# Fitting a nanobody to an arginine-rich helical surface

A surface that mixes positive charges, small polar groups and hydrophobic side chains poses a problem of balance. A binder must displace water from the nonpolar parts while finding partners for the charges and hydroxyls it covers. The target here, a bacterial HTH IS408-type domain-containing protein, presents such a surface to a nanobody.

Target sequence: MRKIHEILRLRFDCGLSGRDIFRSTSVSRSTVSDYLLRASAAGFSWPFPEGMDEAGLERLLFPSARGGTAGTAFARVA

Starting nanobody: QVQLVESGGGLVQPGGSLRLSCAASGFTLRYYDVNWYRQVPGQGLEWVTSIYDDGGTDYADSVKGRFTVSRDNPKSTVSLQMNSLKPEDTGVYYCMAWDPDDDPYFHWGQGTQVTVSS

In silico complex, binder last:
Amino acid sequence: MRKIHEILRLRFDCGLSGRDIFRSTSVSRSTVSDYLLRASAAGFSWPFPEGMDEAGLERLLFPSARGGTAGTAFARVA
Amino acid sequence: QVQLVESGGGLVQPGGSLRLSCAASGFTLRYYDVNWYRQVPGQGLEWVTSIYDDGGTDYADSVKGRFTVSRDNPKSTVSLQMNSLKPEDTGVYYCMAWDPDDDPYFHWGQGTQVTVSS
């Protein structure tokens, strides 16, 4: 389990910085930054959509390479 | 004002080596974590490696032992040494800088192409 929900909640509900999220969890700084980047690229906003579980968040942040939005998300952030 | 520029990409045969550079301007790189990502044709964006502001590093399993990331804060650069390159390493490589103590704003470069092919 990638703990995506916890990281996003700590950032967007609690307002913690990336370093504070790292200190508060067992998740590395590289993982924290990667999840925050991918959430931004996916247009994620707090609060979570009703019924969104960890698997749904994983699919949102790590879509299938074929036809997924991940291939275009980087260009839009830049 | 704030800018990251990647360089050092090119065409190389399998088993070869390349050294990528990420040059920062308009901000003090010393306070930033730097991540390398790659976008492989037909795939999404893939995290490759990170170097933290204190010099600590982390690597994706697919590149451990082959890639080495380093930073030179006086020169405002981060380098990615890529050895034992494989065709699956082909992609556009991006550096991204992020201040872990501030609101996340991700500074990106424009990318440099790496092609590993015989």

All structures and shifts in binding described here are computed predictions, unconfirmed by measurement. Numbering runs sequentially along each chain and follows no antibody scheme, and residues belong to the binder unless marked as the target's. Each variant is built on and compared with the template, the best design so far.

## CDR1 and the CDR3 face

The first change, Y31N, replaces a CDR1 tyrosine that has no lasting contact with the target. The binder bearing it is predicted to engage the target about as tightly as the template does. Asparagine makes no lasting contact either, suggesting that this position lies outside the interface, and the template is kept.

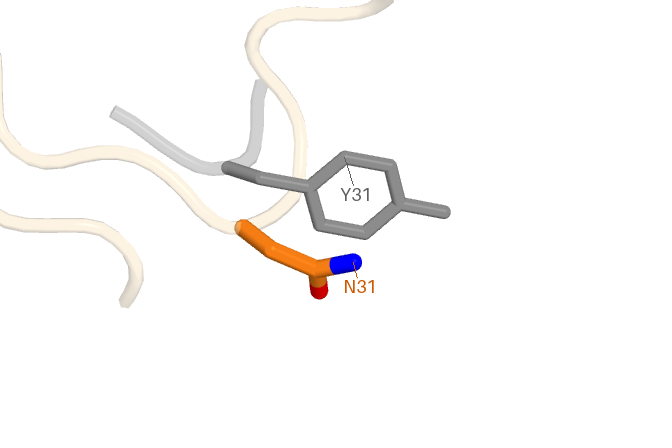
Y31N has no target residue near enough to draw; close-ups show the old side chain in gray, the new one in orange and target residues in blue. Dashes in these pictures mark polar contacts in a single prediction; the text follows the consensus of the predictions, so the two can differ.

P104W replaces a CDR3 proline that rests against target R11 and L36. Judged against the template, it confers essentially no change in predicted binding. Tryptophan keeps target R11 and trades target L36 for F12, plausibly an even exchange of nonpolar contact. Proline stays.

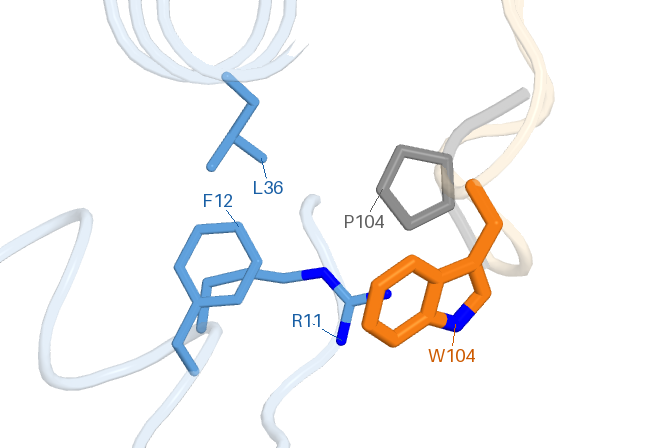
P104W beside target R11, F12 and L36.

The next variant combines S50D in CDR2 with W98E and F106L in CDR3. S50 grazes target S30, W98 lies against target G18 and S33, and F106 covers target L36 and L37. When binding is modelled, the combination hurts it badly and is dropped. No reliable binding arrangement emerges. Losing aromatic surface while adding charges that are costly to bury may be responsible, though the effects cannot be separated.

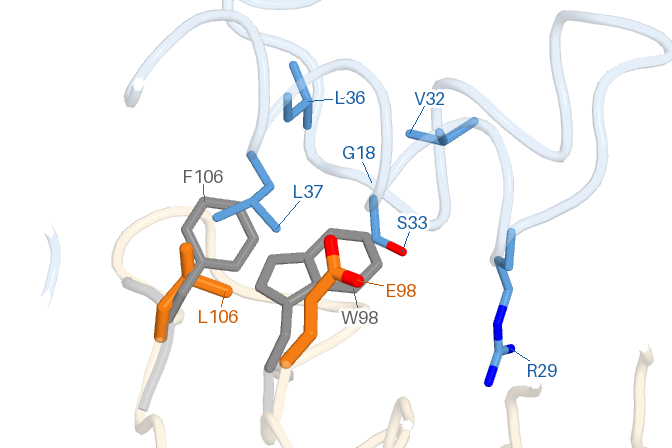
W98E and F106L overlaid on the earlier design's pose, with target G18, R29, V32, S33, L36 and L37.

## Around target R29 and S30

D58N removes the charge from a CDR2 aspartate that hydrogen-bonds to target S30. In this variant, the binder's predicted hold on the target is stronger, and it becomes the template. N58 only brushes target S28 and S30, while W108 gains contact with target R76 and N35 loses its hydrogen bond to target S33. These contacts offer no clear explanation, although a neutral amide may be easier to bury than a carboxylate.

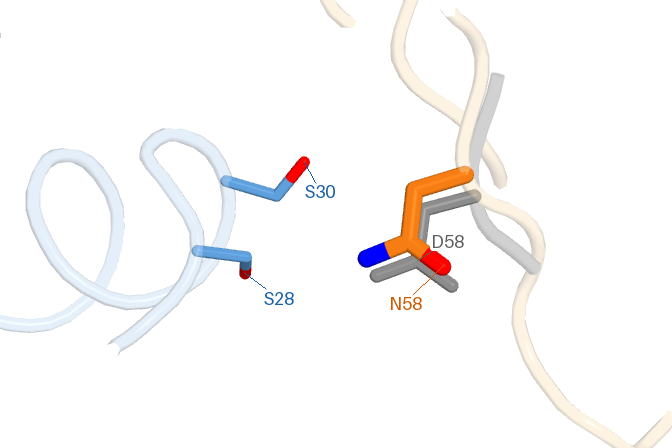
D58N near target S28 and S30.

Y52K replaces a CDR2 tyrosine that leans on target R29 and hydrogen-bonds to target S30. The binder bearing it is expected to engage the target far less tightly than the template does, so tyrosine stays. The complex cannot be modelled with confidence. Lysine both removes the ring and brings a positive charge toward an arginine, which probably repels it.

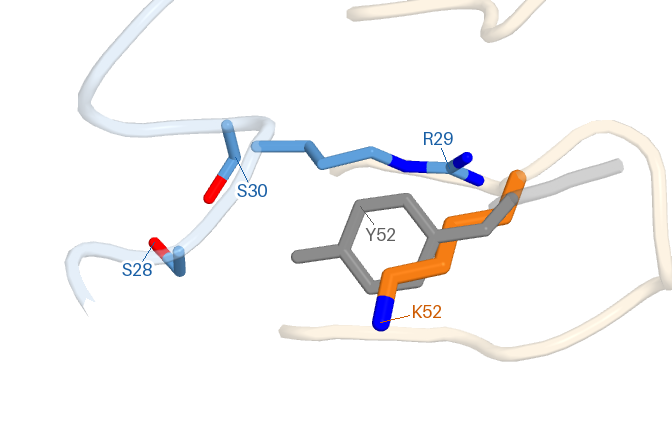
Y52K with target S28, R29 and S30.

Y52W, D54G and P104L come together. Y52 contacts target R29 and S30, D54 in CDR2 has no regular partner, and P104 touches target R11 and L36. Judged against the template, the set confers improved predicted binding, and all three changes carry forward.

W52 lies against target R29 without the tyrosine's hydrogen bond, and L104 reaches target F12 as well as R11 and L36. Elsewhere, N35 regains its bond to target S33, Y37 settles against target D34 and W98 against target V32. W47 leaves target S30, and D53 loses its salt bridge to target R19. Broader packing may explain the gain, but no single change can take the credit.

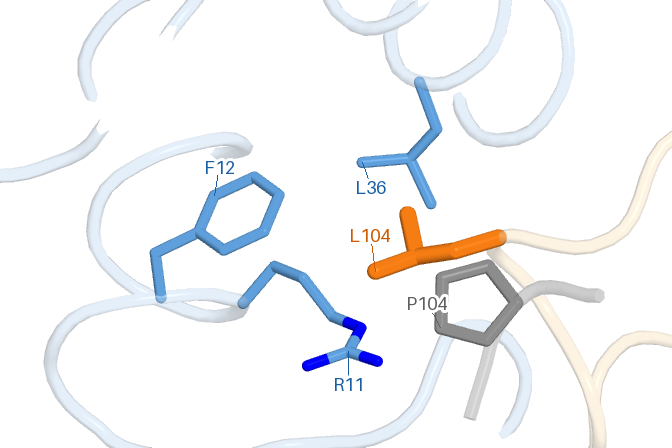
P104L with target R11, F12 and L36.

D33L replaces the CDR1 aspartate that forms a salt bridge with target R29. Evaluated computationally, the change hurts binding severely and is discarded. No dependable pose is found. Leucine is close to aspartate in size, which points to the lost charge pairing as the likely cause.

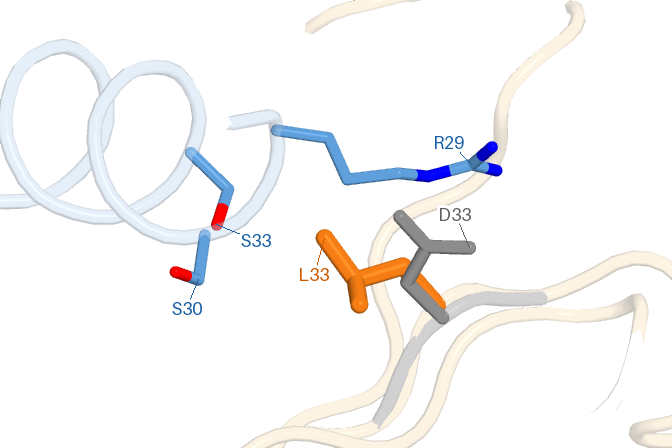
D33L overlaid on the earlier design's pose, near target R29, S30 and S33.

N58L, D101N and F106Q span CDR2 and CDR3. In the current template, N58 hydrogen-bonds to target S30, D101 forms a salt bridge with target R19, and F106 contacts target L36, L37 and V77. In this variant, the binder's predicted hold is much weaker, and the template stands. Its placement on the target is uncertain. Each change removes chemistry suited to its partner, so any of them could contribute.

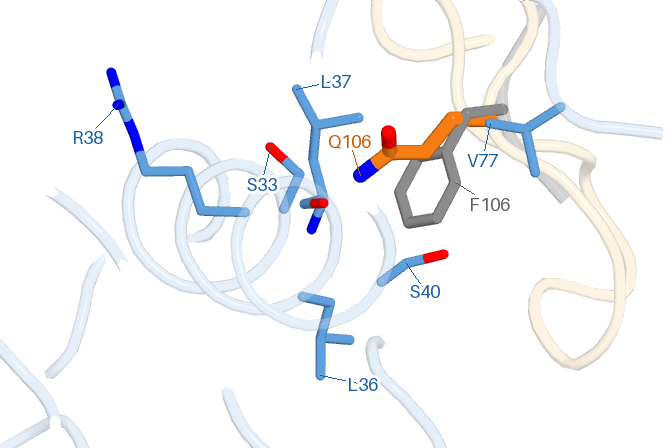
F106Q overlaid on the earlier design's pose, among target residues including L36, L37 and V77.

D33Y puts an aromatic ring in place of the aspartate paired with target R29. The binder bearing it is predicted to engage the target much less tightly than the template does, and aspartate is retained. Modelling yields no convincing complex. Tyrosine can stack against arginine, but here that apparently cannot replace a salt bridge.

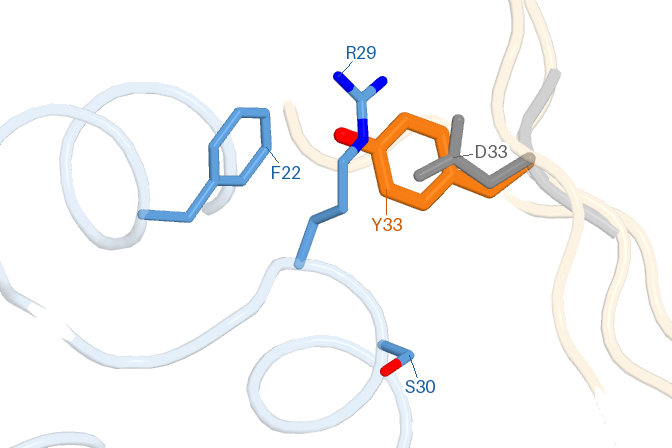
D33Y overlaid on the earlier design's pose, with target F22, R29 and S30.

## The CDR1 and CDR2 loops

Y31N is tried on the present template, where Y31 still has no steady partner on the target. Judged against that template, it confers no appreciable change in computed binding and is not adopted. N31 also stays clear of the target, which probably explains the indifference.

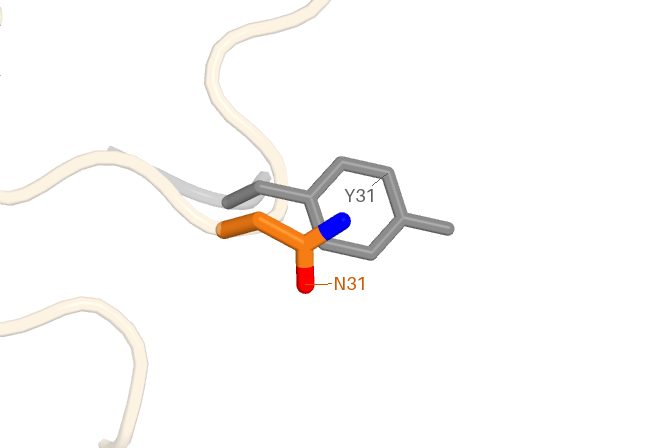
Y31N, with no target residue close enough to show.

L29F enlarges another CDR1 residue that makes no sustained contact with the target. When binding is evaluated in the model, the change helps, and it joins the template. F29 has no sustained contact either. W47 returns to target S30, while the N35 bond to target S33, the D53 salt bridge to target R29 and the L104 contact with target L36 disappear. The contacts do not explain the gain, though an indirect effect on loop shape is possible.

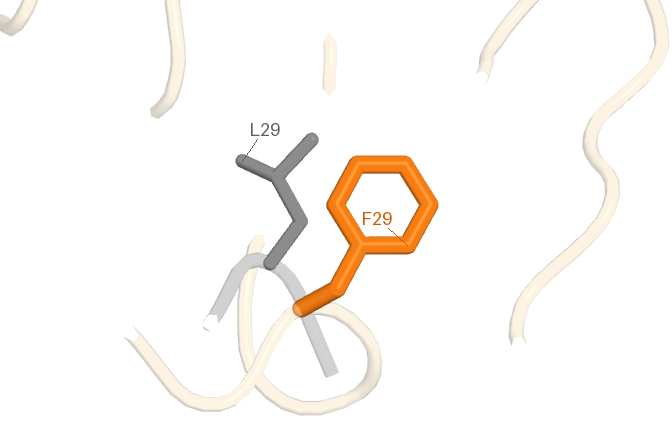
L29F, with no target residue within drawing distance.

Y31D, W52Y and N58D add an acid to CDR1 and restore two starting residues in CDR2. Beforehand, Y31 is free of the target, W52 lies on target R29 and N58 hydrogen-bonds to target S30. In this variant, the binder's modelled hold is far weaker, so the template is unchanged.

D31 finds no partner, Y52 touches target R29 and hydrogen-bonds to target S30, and D58 only skims target S28 and S30. D53 gains salt bridges to target R19 and R29, and P100 shifts from target F22 to R29. Meanwhile, D103 loses its packing against target G18, as does L104 against target R11. Disturbed CDR3 packing may outweigh the new polar bonds, a reminder that added bonds need not improve a design.

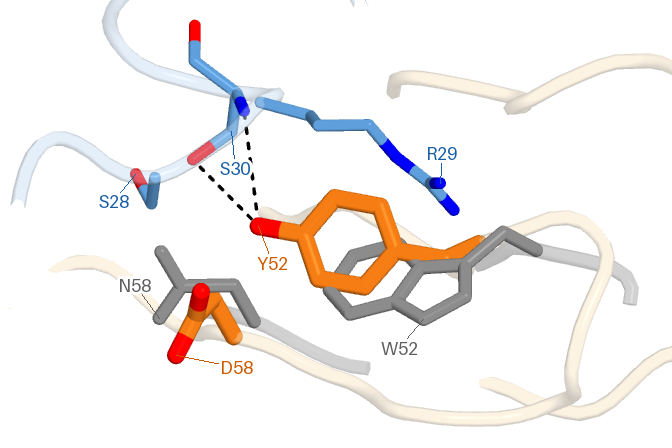
W52Y and N58D beside target S28, R29 and S30.

## Charged and aromatic positions across the CDRs

D33Y is now combined with Y105M and F106L in CDR3. D33 pairs with target R29, Y105 has no persistent contact, and F106 covers target L36 and L37. The binder bearing these changes is predicted to engage the target far less tightly than the template does, and it is set aside. No trustworthy pose results. D33Y was damaging alone on an earlier template and may suffice here, so little can be inferred about the other two changes.

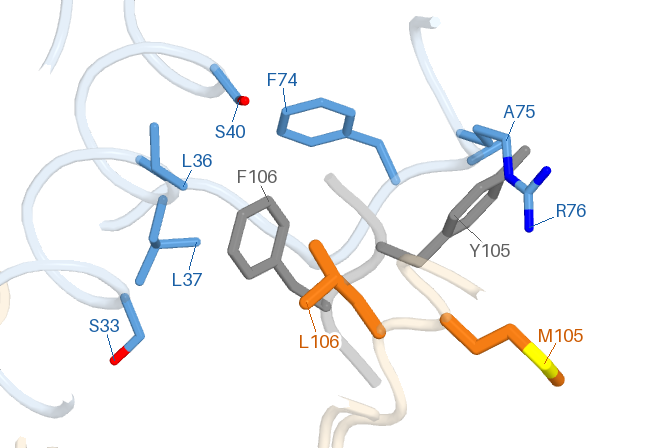
F106L and Y105M overlaid on the earlier design's pose, with target residues including L36, L37, F74 and R76.

D33R reverses the charge of the aspartate facing target R29. Judged against the template, it confers greatly diminished predicted binding and is rejected. The model cannot place the binder reliably. Repulsion between arginines is plausible, but since leucine and tyrosine also fare badly, the common cause is probably the missing carboxylate.

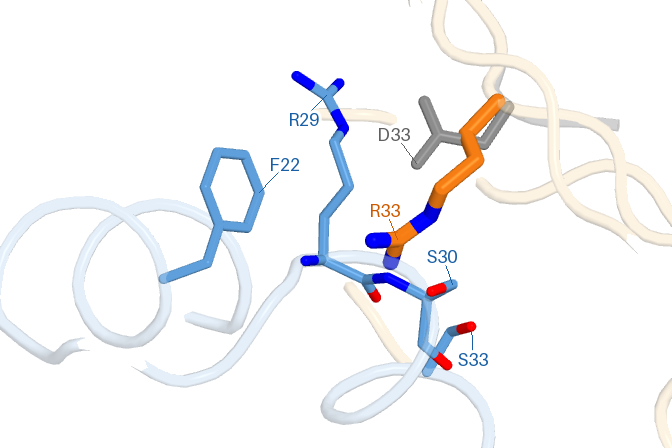
D33R overlaid on the earlier design's pose, near target F22, R29, S30 and S33.

Y31N returns, now alongside F29, with Y31 again making no stable target contact. In the computed evaluation it neither helps nor hurts binding, and tyrosine stays. N31 remains unengaged, and Y37 loses its packing against target D34 at no evident cost.

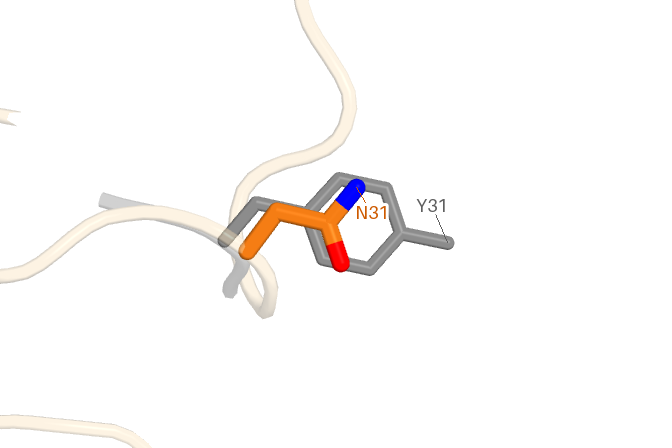
Y31N, with no target residue near enough to appear.

W52Q exchanges the tryptophan lying against target R29 for a neutral, flexible amide. In this variant, the binder's predicted hold is weaker, so tryptophan is kept. Q52 still touches target R29 and D53 regains its salt bridge to that arginine, but P100 loses target F22. A broad ring probably supports the flat guanidinium group better than glutamine can. The penalty is milder than that of lysine on an earlier template, consistent with an added cost for positive charge.

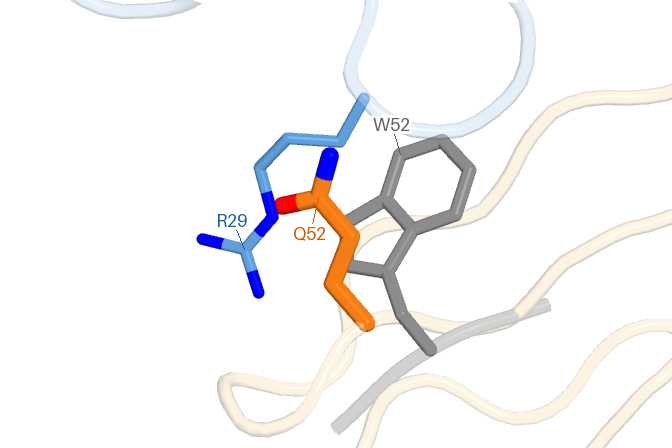
W52Q against target R29.

## CDR3 and the target's nonpolar patches

N35Q in CDR1 accompanies D102E and L104Y in CDR3. N35 lightly touches target S33, D102 has no consistent partner, and L104 sits against target R11 and F12. The binder bearing the three is expected to engage the target far less tightly than the template does, and none is kept. Its binding geometry is unresolved. All three side chains grow, so crowding is possible, but the earlier tolerance of tryptophan at 104 cautions against blaming the tyrosine's size.

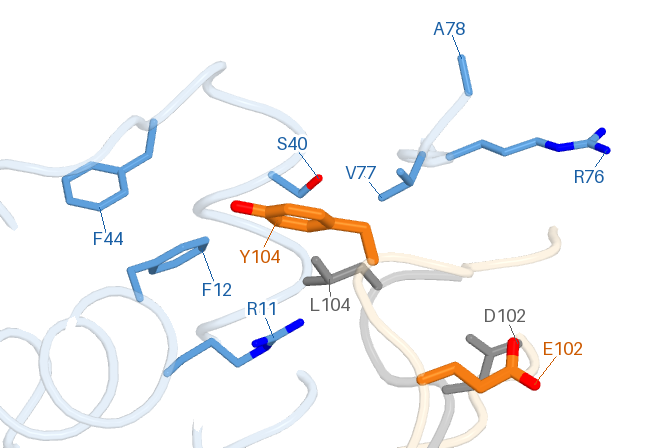
L104Y and D102E with target residues including R11, F12, S40 and V77.

F106S removes the ring that covers target L36 and L37. Judged against the template, it confers sharply diminished binding in the model, and phenylalanine stays. Serine makes only glancing contact with target L37 and V77, and W98 loses target V32, although D53 regains its salt bridge to target R29. A small polar side chain probably leaves the target's leucines poorly covered.

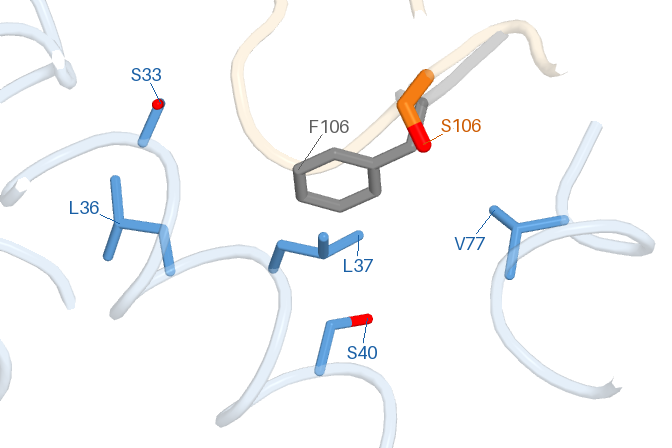
F106S with target S33, L36, L37, S40 and V77.

L104G removes the side chain that rests on target R11 and F12. When binding is computed, the change hurts it greatly and is not retained. Glycine makes no lasting contact, D103 loses its packing against target G18 and L36, and N58 loses its bond to target S30. Proline, tryptophan and leucine all offer nonpolar surface here, whereas glycine likely leaves a gap and loosens the loop.

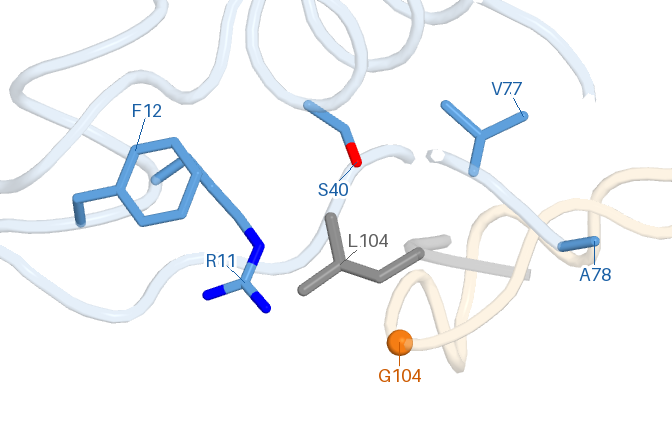
L104G near target residues including R11 and F12.

## The whole interface

The best design carries L29F, Y52W, D54G, D58N and P104L, and is predicted to bind far better than the starting nanobody.

Final sequence: QVQLVESGGGLVQPGGSLRLSCAASGFTFRYYDVNWYRQVPGQGLEWVTSIWDGGGTNYADSVKGRFTVSRDNPKSTVSLQMNSLKPEDTGVYYCMAWDPDDDLYFHWGQGTQVTVSS

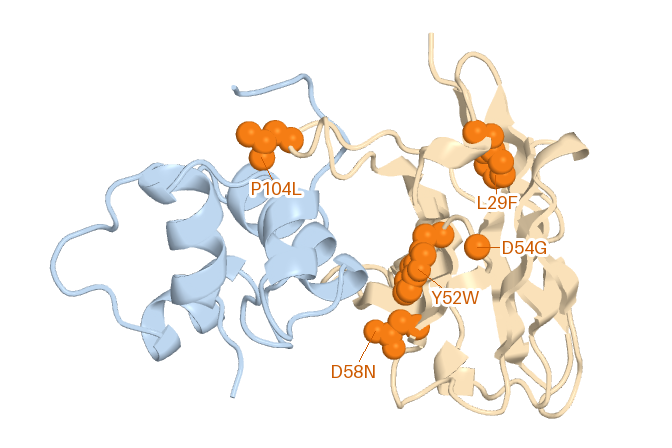
The final complex, with the target in pale blue, the binder in pale orange and the side chains that differ from the start as orange spheres.

The predictions favor a binder that meets the target's arginines with well-placed acids: D33 for target R29, D101 for target R19 and D103 for target R11. The evidence is strongest for D33, since D101 is changed only in combination and D103 is never varied. Negative charge is not favored everywhere, for neutral asparagine does better than aspartate at 58, beside target S30.

Around these charge pairs, the models favor an aromatic ring at 52 against target R29, a nonpolar side chain such as leucine at 104 against target R11 and F12, and phenylalanine at 106 over target L36 and L37. W98, the backbone hydrogen bonds of P100 to target G18 and R19, and framework residues Y37, L45, W47 and W108 complete the modelled interface. Away from it, phenylalanine is preferred at binder position 29, while 31 accepts tyrosine or asparagine. The predictions argue against removing the acid at 33, placing a positive charge opposite target R29, or cutting 104 and 106 down to side chains too small to cover their nonpolar partners.